# A minibinder against the strand edge and helices of an aminopeptidase domain

An exposed β-strand edge poses a mixed chemical problem: its backbone needs hydrogen-bond partners, while the nonpolar side chains around it need shelter from water. The target here, a cytosol aminopeptidase domain-containing protein from the Parcubacteria group, presents such an edge between helices.

Target sequence: MLTSLSGRTIEVLNTDAEGRIILADGITYAKRFNPQLVVDVATLTGAAMSALGQRCSAIFTEDEKLEHKFRMWGEESGDYVWPLPLWEEYADEVTGTFGDIANVGKTRYGGAITAAKFLHAFAKDLECPWVHIDMAPRMTSIEGEYLAKGAVGAPVRLLLKILERI

Starting 75-residue minibinder: MIDVDELSPEQLAAILFRATSGPAAIIRYIVEAAYEFADRNGLARPRVILPSRDLDPDSIKGLVLVFRRRRRRRR

A model of the two together, with the target as the first chain:
């Protein structure tokens, strides 16, 4: 059991899913800058690649208008993204038994969604829109250690489009 | 938490030297492209937060990008 920067307690049910734990603290930390928009970008789940293949990243946000804008900006920039659901029905997957929240879902299904729902619990504290980008689809090239110029899959062009348009 | 804007020149150089792949490589591109783009166009630079306790690029699996309110719009 860990206590996050927000004060929420986290049940660590899978130690291999530690990246989302510290990423959640990063989201909490961002509030101090009085942001207009918070975007986190992470190579977070293999489930995102299972769902989408390797041609786009998964995005998650509760803001329907912003979801559409990110899809369009992805198309315009060539750093493609596709939304997966962030429905409240998924929140129960990460509800803690003894702590406030668990770092993995109760089932093996929908791992990209449940990881996003975990982060969403912390993003709800923000007073601005939040978008989560799971770029694991773009960064998991297997034999591509020398082909994967890792940074090539990073959504830099999308990030510049965001900076320009917001 | 590591705020890239608060890194010493030595710390920033160490990240840029080692950040050749993965999410940490985004730092290089943000410093080189997004900051220059923002500065050239009178936009606020995004704040880049590294959710990590150290500066090892291989341990950084994600970034939090903080977009601040735009400067007053030109009219």
């Amino acid at each position: 059991m860990l206590t996050s920067l927000s004060g929420r307690t986290i049940e660590v049910l899978n130690t291999d899913a530690e990246g989302r734990i510290i990423l959640a603290d990063g989201i909490t930390y961002a509030k101090r800058f009085n942001p207009q928009l918070v975007v986190d970008v992470a190579t977070l789940t293999g489930a995102a690649m299972s769902a989408l293949g390797q041609r786009c990243s998964a995005i998650f946000t509760e803001d329907e208008k912003l979801e559409h804008k990110f899809r369009m900006w992805g198309e315009e920039s060539g750093d493609y993204v596709w939304p997966l659901p962030l429905w409240e029905e998924y929140a129960d997957e990460v509800t803690g038994t003894f702590g406030d929240i668990a770092n993995v879902g109760k089932t093996r299904y929908g791992g990209a969604i449940t990881a996003a729902k975990f982060l969403h619990a912390f993003a709800k504290d923000l007073e601005c829109p939040w978008v989560h980008i799971d770029m694991a689809p773009r960064m998991t090239s297997i034999e591509g250690e020398y082909l994967a110029k890792g940074a090539v899959g990073a959504p830099v062009r999308l990030l510049l489009k965001i900076l320009e348009r917001i | 938490m590591i705020d890239v804007d608060e890194l010493s020149p030595e710390q920033l150089a160490a990240i840029l030297f080692r950040a050749t792949s993965g999410p940490a490589a985004i730092i290089r591109y943000i410093v080189e492209a997004a900051y220059e783009f923002a500065d050239r166009n009178g936009l606020a630079r995004p704040r880049v937060i590294l959710p990590s306790r150290d500066l090892d690029p291989d341990s950084i699996k994600g970034l939090v990008l903080v977009f601040r309110r735009r400067r007053r719009r030109r009219r």

All structures and binding outcomes are computed predictions, not measurements.

In the starting model, the binder's second strand pairs with the target backbone from Gln36 to Thr43. Its first strand and N-terminus cover the target helix spanning Ile22 to Phe33, and its second helix meets the target helix spanning Val156 to Glu164. Every substitution is in the binder. Each variant is built from and compared with the reference, the best design so far.

## The second helix and surrounding loops

In this binder, Asp3→Glu + Tyr29→Arg + Pro51→Val leaves predicted binding about the same. Glu3 gains a hydrogen bond to target Tyr29, while the binder's Arg29 only grazes target Ala151 and Val156, where its tyrosine had rested. Val51 covers target Ile22 and Leu23 as proline does. The gains and losses may cancel, and the starting design remains the reference.

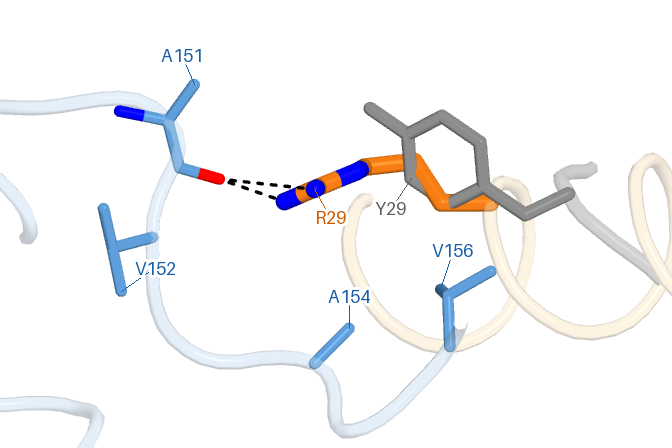
Tyr29→Arg beside target Ala151, Val152, Ala154 and Val156, with the old side chain gray, the new one orange and target residues blue. Each close-up shows one of several predicted models, with close polar atoms joined by dashes; the text follows the consensus of the predictions, so the two can differ.

Ser21→Gly + Arg47→Gly + Arg70→Leu pushes predicted binding downward. Gly47 gives up arginine's contact with target Phe33, and the faint contacts of binder positions 21 and 70 disappear. Lost packing and the flexibility of glycine are plausible causes, though no substitution is tested alone.

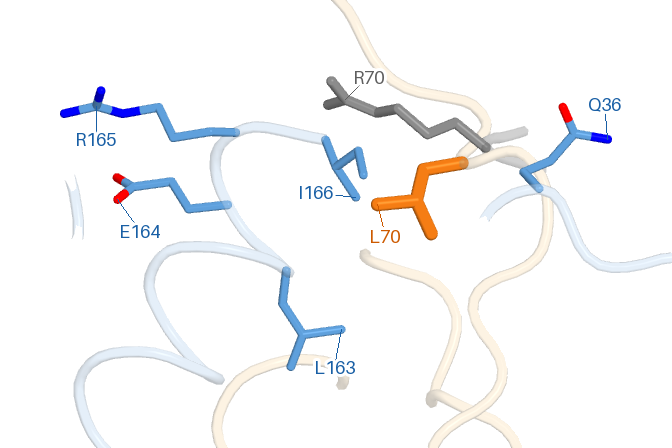
Arg70→Leu near target Gln36 and Leu163 through Ile166.

The prediction for Arg53→Leu + Leu65→Phe + Arg70→Glu is that binding is down. Phe65 keeps leucine's backbone pairing with target Val39 and its contact with target Leu159, while Leu53 and Glu70 find no steady partner. Binder Lys61 loses a backbone hydrogen bond to target Thr43. Glutamate may also be poorly suited to a spot near the target's acidic Glu164 and C-terminus.

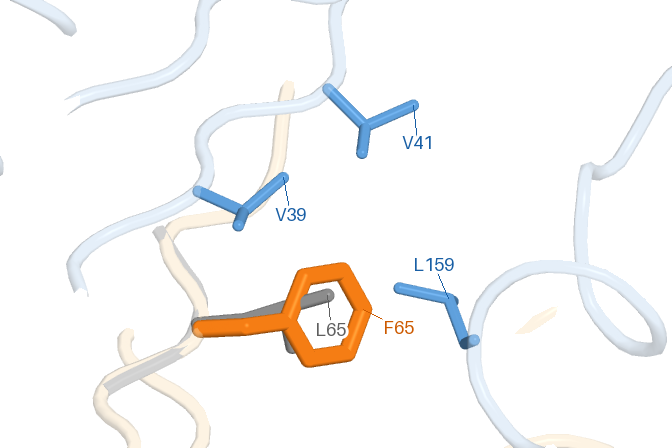
Leu65→Phe among target Val39, Val41 and Leu159.

The binder bearing Gly22→Lys + Ala38→Gly + Arg70→Ala is predicted to underperform the reference. Lys22 settles against target Met139, but binder Phe37 loses target Leu163, perhaps because the adjacent glycine loosens the helix. This variant and the previous two all remove binder Arg70, so that residue may matter despite its faint contacts. None is carried forward.

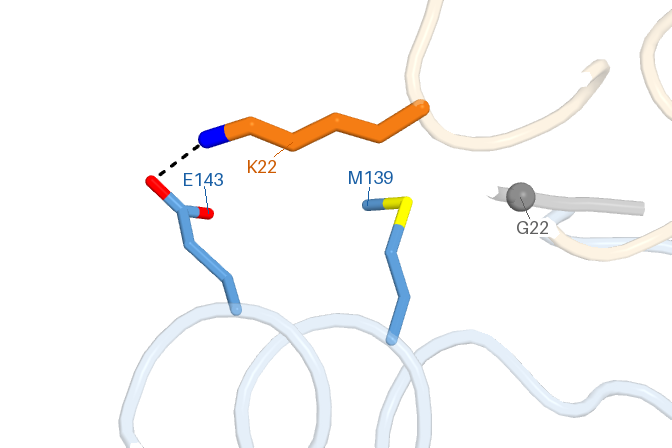
Gly22→Lys beside target Met139 and Glu143.

## The paired strands

In this binder, Arg47→Lys + Val64→Pro + Phe67→Trp sharply reduces predicted binding. Lys47 still lies against target Phe33. Trp67 keeps the backbone pairing but loses phenylalanine's contacts with target Ile162 and Ile166. Pro64 adds target Leu23 and Ile27, yet proline lacks an amide hydrogen and fits a regular strand poorly. Either strand strain or the larger tryptophan ring could account for the drop.

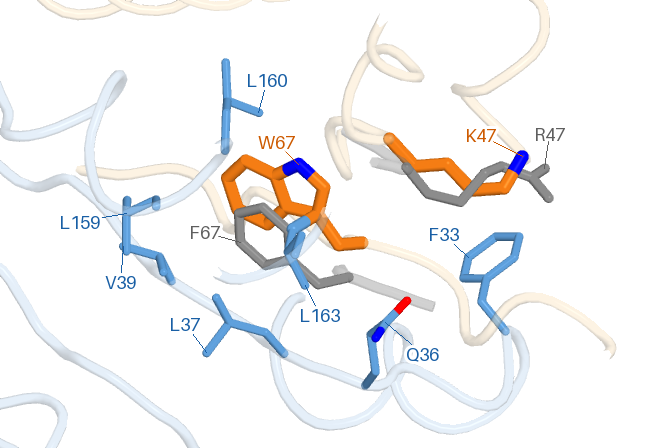
Phe67→Trp and Arg47→Lys with target Phe33, Leu37, Val39 and Leu163.

Basically, Arg47→His + Leu63→Ile + Arg68→Lys moves predicted binding neither way. His47 preserves the contact with target Phe33, and Lys68 stays marginal. Ile63 adds side-chain packing to its backbone bond with target Val41, while binder Phe67 slips off target Ile166. These substitutions appear tolerated but are not kept.

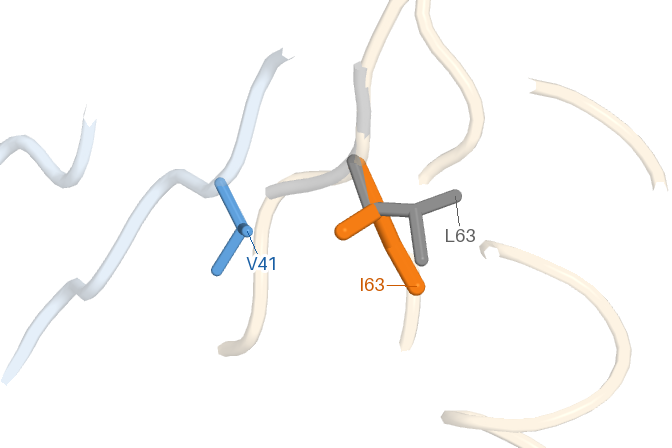
Leu63→Ile beside target Val41.

For Thr20→Ser + Leu65→Met + Arg69→Phe, computed binding is flat. Ser20 has no steady partner, Met65 loses target Leu159, and Phe69 picks up target Ile166. The backbone bond from position 65 to target Val39 survives, as expected for an interaction that uses no side-chain atoms. The reference is unchanged.

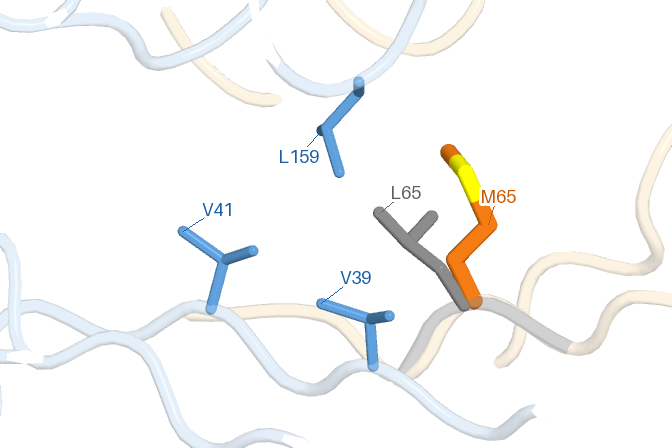
Leu65→Met among target Val39, Val41 and Leu159.

The binder bearing Pro23→Val + Leu43→Arg + Phe67→His is predicted to outperform the reference and replaces it. Where Leu43 only brushes target Leu163, Arg43 hydrogen-bonds to the backbone of target Leu163 and Ile166. Carbonyls at a helix end lack their usual partners, so a long, positively charged donor plausibly suits this spot. Val23 loses proline's contact with target Thr43, and His67 keeps the strand pairing but loses target Val39 and Ile162. Arg43 is thus a likely contributor, although it is not isolated.

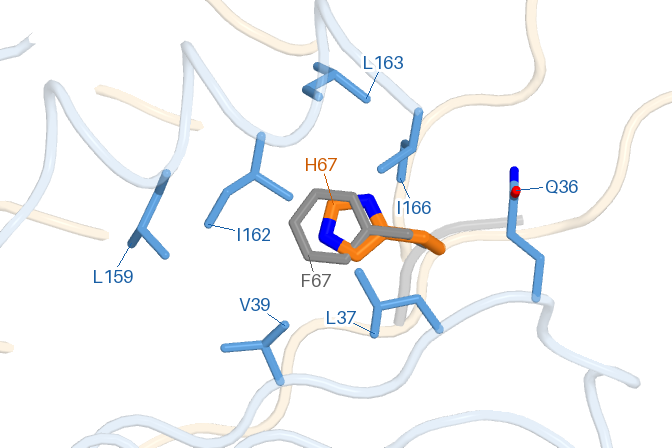
Phe67→His among target Leu37, Val39, Ile162, Leu163 and Ile166.

## The flanking helices and the strand between them

In this binder, Tyr29→Ile + Phe37→Tyr + Arg43→Ala reduces predicted binding. Tyr37 retains target Leu163 and Glu164, but Ile29 scarcely reaches target Val156, and Ala43 cannot make arginine's hydrogen bonds. The result fits a useful role for Arg43 without separating it from the other substitutions.

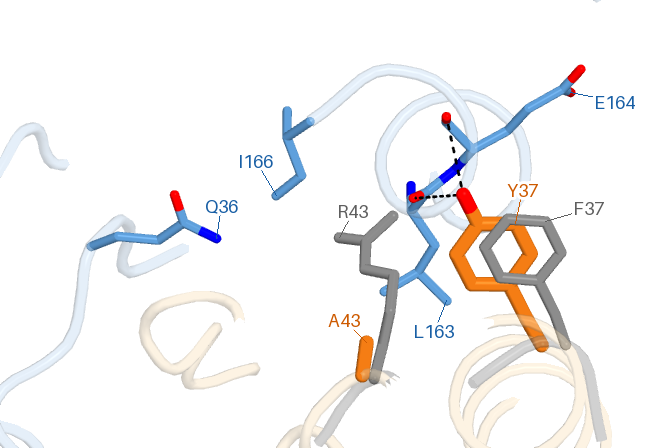
Phe37→Tyr and Arg43→Ala near target Leu163, Glu164 and Ile166.

Met1→Ser + Thr20→Gln + Ile49→Trp pushes predicted binding steeply downward. The modelled placement is too uncertain for new contacts to be read. In the reference, Met1 covers target Ile22, Asp25, Gly26 and Tyr29, Ile49 meets target Tyr29 and Phe33, and Thr20 has no steady partner. Serine may uncover this helix face, and tryptophan may crowd it.

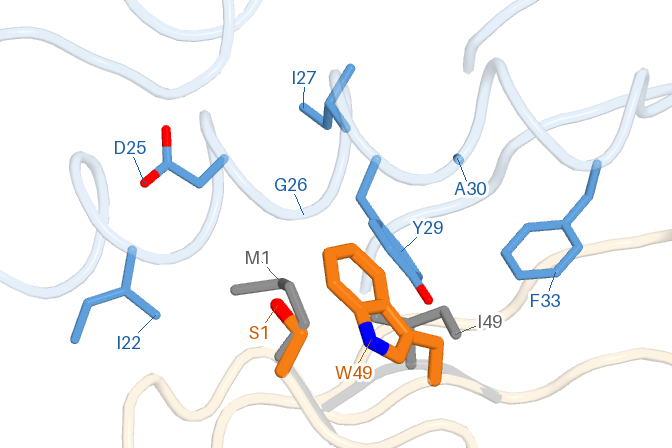
Ile49→Trp and Met1→Ser along the target helix from Ile22 to Phe33.

The call for Leu63→Val + His67→Phe is that predicted binding is up, and both substitutions enter the reference. The restored Phe67 regains target Val39 alongside Leu37, Leu163 and Ile166, a nonpolar cluster that probably suits phenylalanine better than polar histidine. Val63 loses side-chain contact with target Val41 but keeps the backbone bond, and its β-branched shape may favor the strand. The earlier gain may therefore have come despite His67.

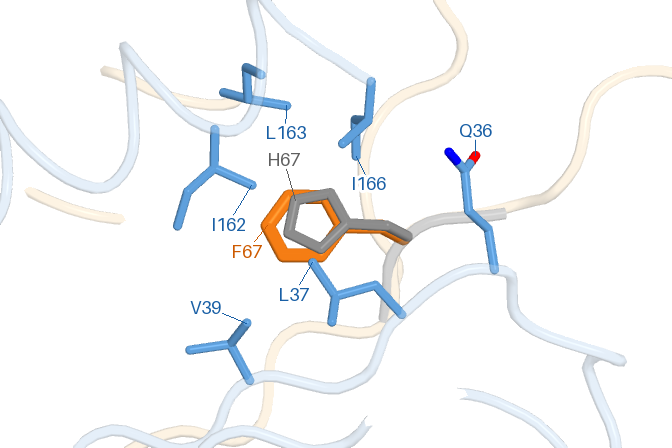
His67→Phe among target Leu37, Val39, Leu163 and Ile166.

## The sheet over the target's N-terminal helix

The binder bearing Pro51→Ile + Val66→Gln + Arg69→Pro is predicted to fall far below the reference. No reliable complex emerges. In the reference, Pro51 covers target Ile22 and Leu23, Val66 sits among target Ala30, Phe33 and Pro35, and Arg69 bonds to the backbone of target Asn34, Pro35 and Glu127. This variant alone cannot show which change matters.

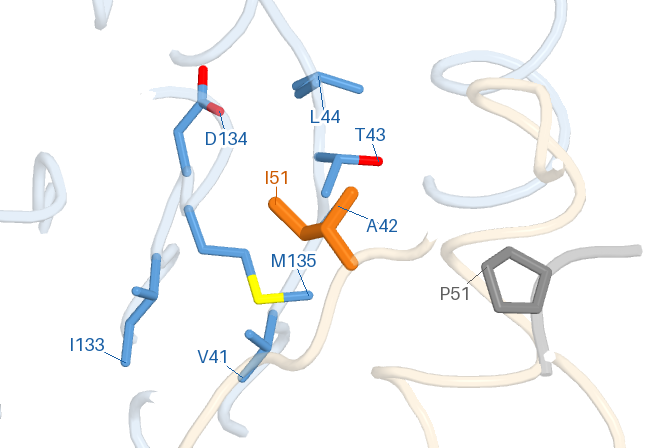
Pro51→Ile, with the variant laid onto the earlier design's pose, near target Val41 through Leu44 and Ile133 through Met135.

In this binder, Arg53→Pro + Val66→Gln greatly reduces predicted binding. Pro53 still touches target Ile22 but forfeits the salt bridge to target Glu18. Gln66 keeps valine's neighbors, which places a polar amide in a nonpolar patch. Both variants containing Gln66 fare very poorly, suggesting a cost for burying that amide, although the lost salt bridge may contribute here.

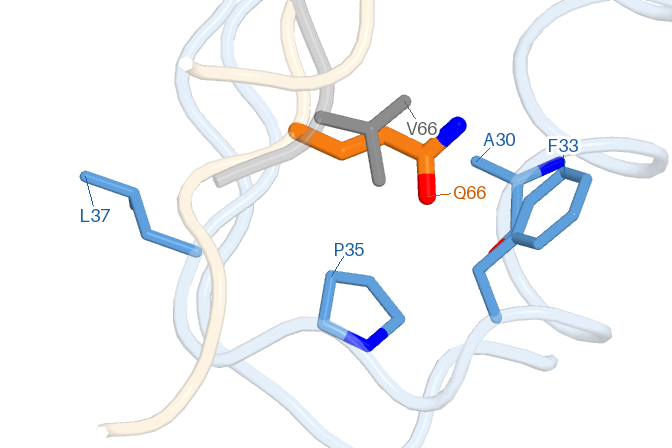
Val66→Gln among target Ala30, Phe33, Pro35 and Leu37.

Ala34→Leu + Ile49→Val + Pro51→Ile pushes predicted binding upward, giving a new reference. Ala34 hardly reaches target Leu163, whereas Leu34 engages target Leu159, Leu160 and Leu163, plausibly filling a hydrophobic gap between helices. Val49 keeps target Tyr29 but releases target Ala30, and Ile51 retains target Ile22 and Leu23. Ile51 is therefore unlikely to explain the earlier steep loss by itself.

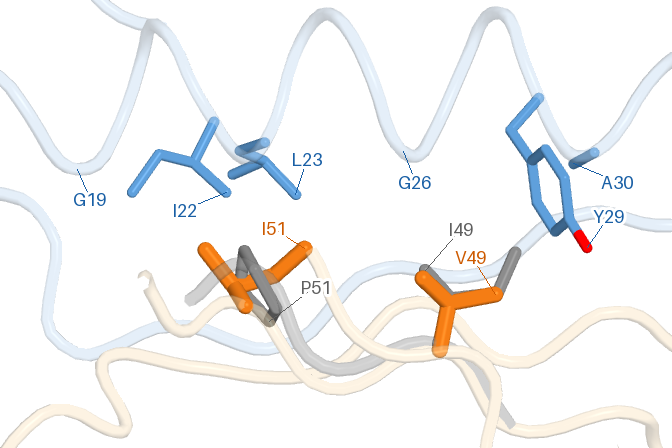
Pro51→Ile and Ile49→Val against target Ile22, Leu23, Tyr29 and Ala30.

For Ile51→Ala + Arg68→Phe + Arg69→Pro, modelled binding is up, and all three are carried forward. Ala51 reaches target Ile22 and Leu23 despite its size, and binder Lys61 gains a salt bridge to target Glu18. Phe68 turns a marginal position into an aromatic contact with target Phe33. Pro69 rests on target Gln36 without arginine's hydrogen bonds, which appear dispensable here. The individual contributions remain unresolved.

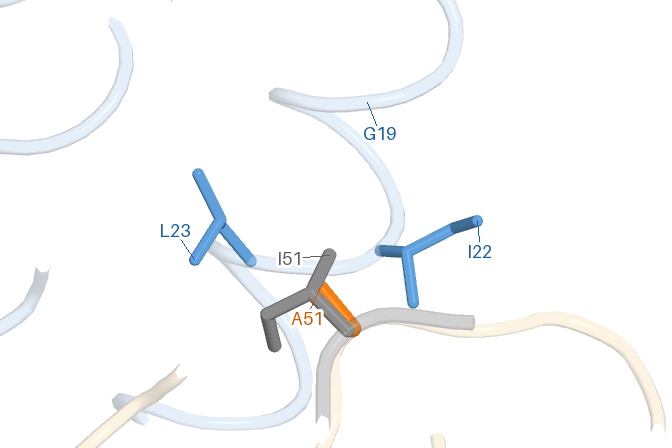
Ile51→Ala beside target Gly19, Ile22 and Leu23.

## The binder's N-terminus and the loop before its second helix

The binder bearing Asp3→Val + Thr20→Glu + Gly22→Trp is predicted to underperform the reference. Trp22 makes new contacts with target Val41, Ala42, Thr43 and Met135, but binder Ile26 loses that same methionine. Val3 cannot keep aspartate's hydrogen bond to target Tyr29, and Glu20 has no steady partner. The added bulk may partly displace existing packing, and the variant is not kept.

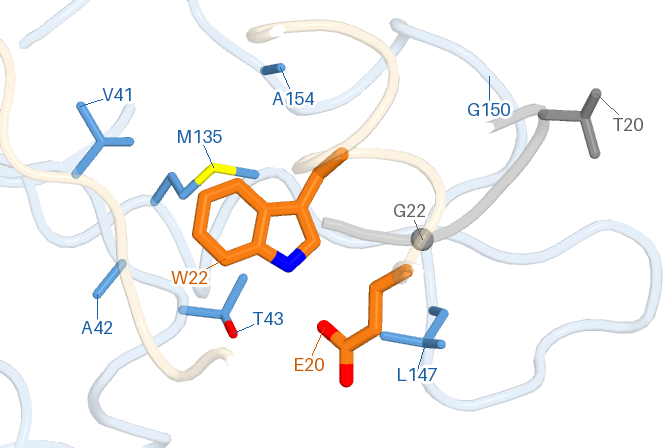
Gly22→Trp and Thr20→Glu, with the old binder laid onto the new pose, near target Val41, Thr43, Met135 and Leu147.

## The whole interface

The best design carries Pro23→Val + Ala34→Leu + Leu43→Arg + Ile49→Val + Pro51→Ala + Leu63→Val + Arg68→Phe + Arg69→Pro. Its predicted binding is far better than that of the starting design, and its interface is modelled with confidence.

Final sequence: MIDVDELSPEQLAAILFRATSGVAAIIRYIVEALYEFADRNGRARPRVVLASRDLDPDSIKGVVLVFFPRRRRRR

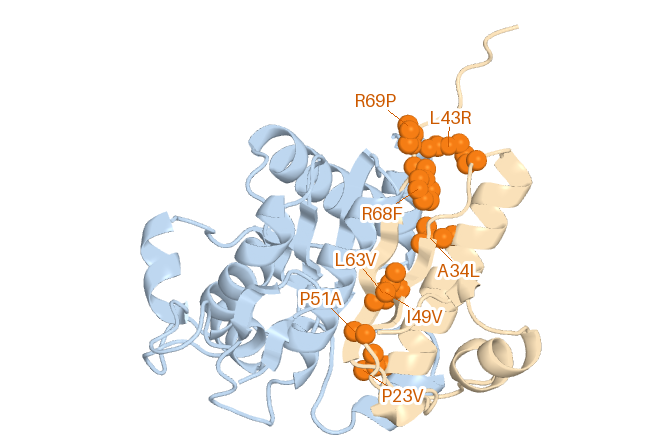
The final complex, with the target pale blue, the binder pale orange and side chains that differ from the start as orange spheres.

The predictions favor a regular strand in which binder positions 63, 65 and 67 pair with the backbone of target Val41, Val39, Leu37 and Gln36. Its preferred side chains are nonpolar: valine at 63, 64 and 66, leucine at 65 and phenylalanine at 67.

Against the target's C-terminal helix, they favor substantial hydrophobic side chains, as in binder Leu34 and Phe37, with Arg43 donating hydrogen bonds at the helix end. Binder Arg70 also reaches that end in the final model. Against the N-terminal helix, they favor compact nonpolar residues at binder positions 49 and 51, cover from Met1, and Arg47 and Phe68 beside target Phe33. At the rim, binder Asp3 bonds to target Tyr29, and binder Arg53 and Lys61 pair with target Glu18.

The predictions argue most consistently against glutamine at binder position 66 and against replacing Arg70. Proline at 64, tryptophan at 22, 49 or 67, glycine at 38 or 47, and loss of Met1 or Arg43 also accompany weaker predicted binding. Because every variant combines substitutions, each of these preferences remains an inference.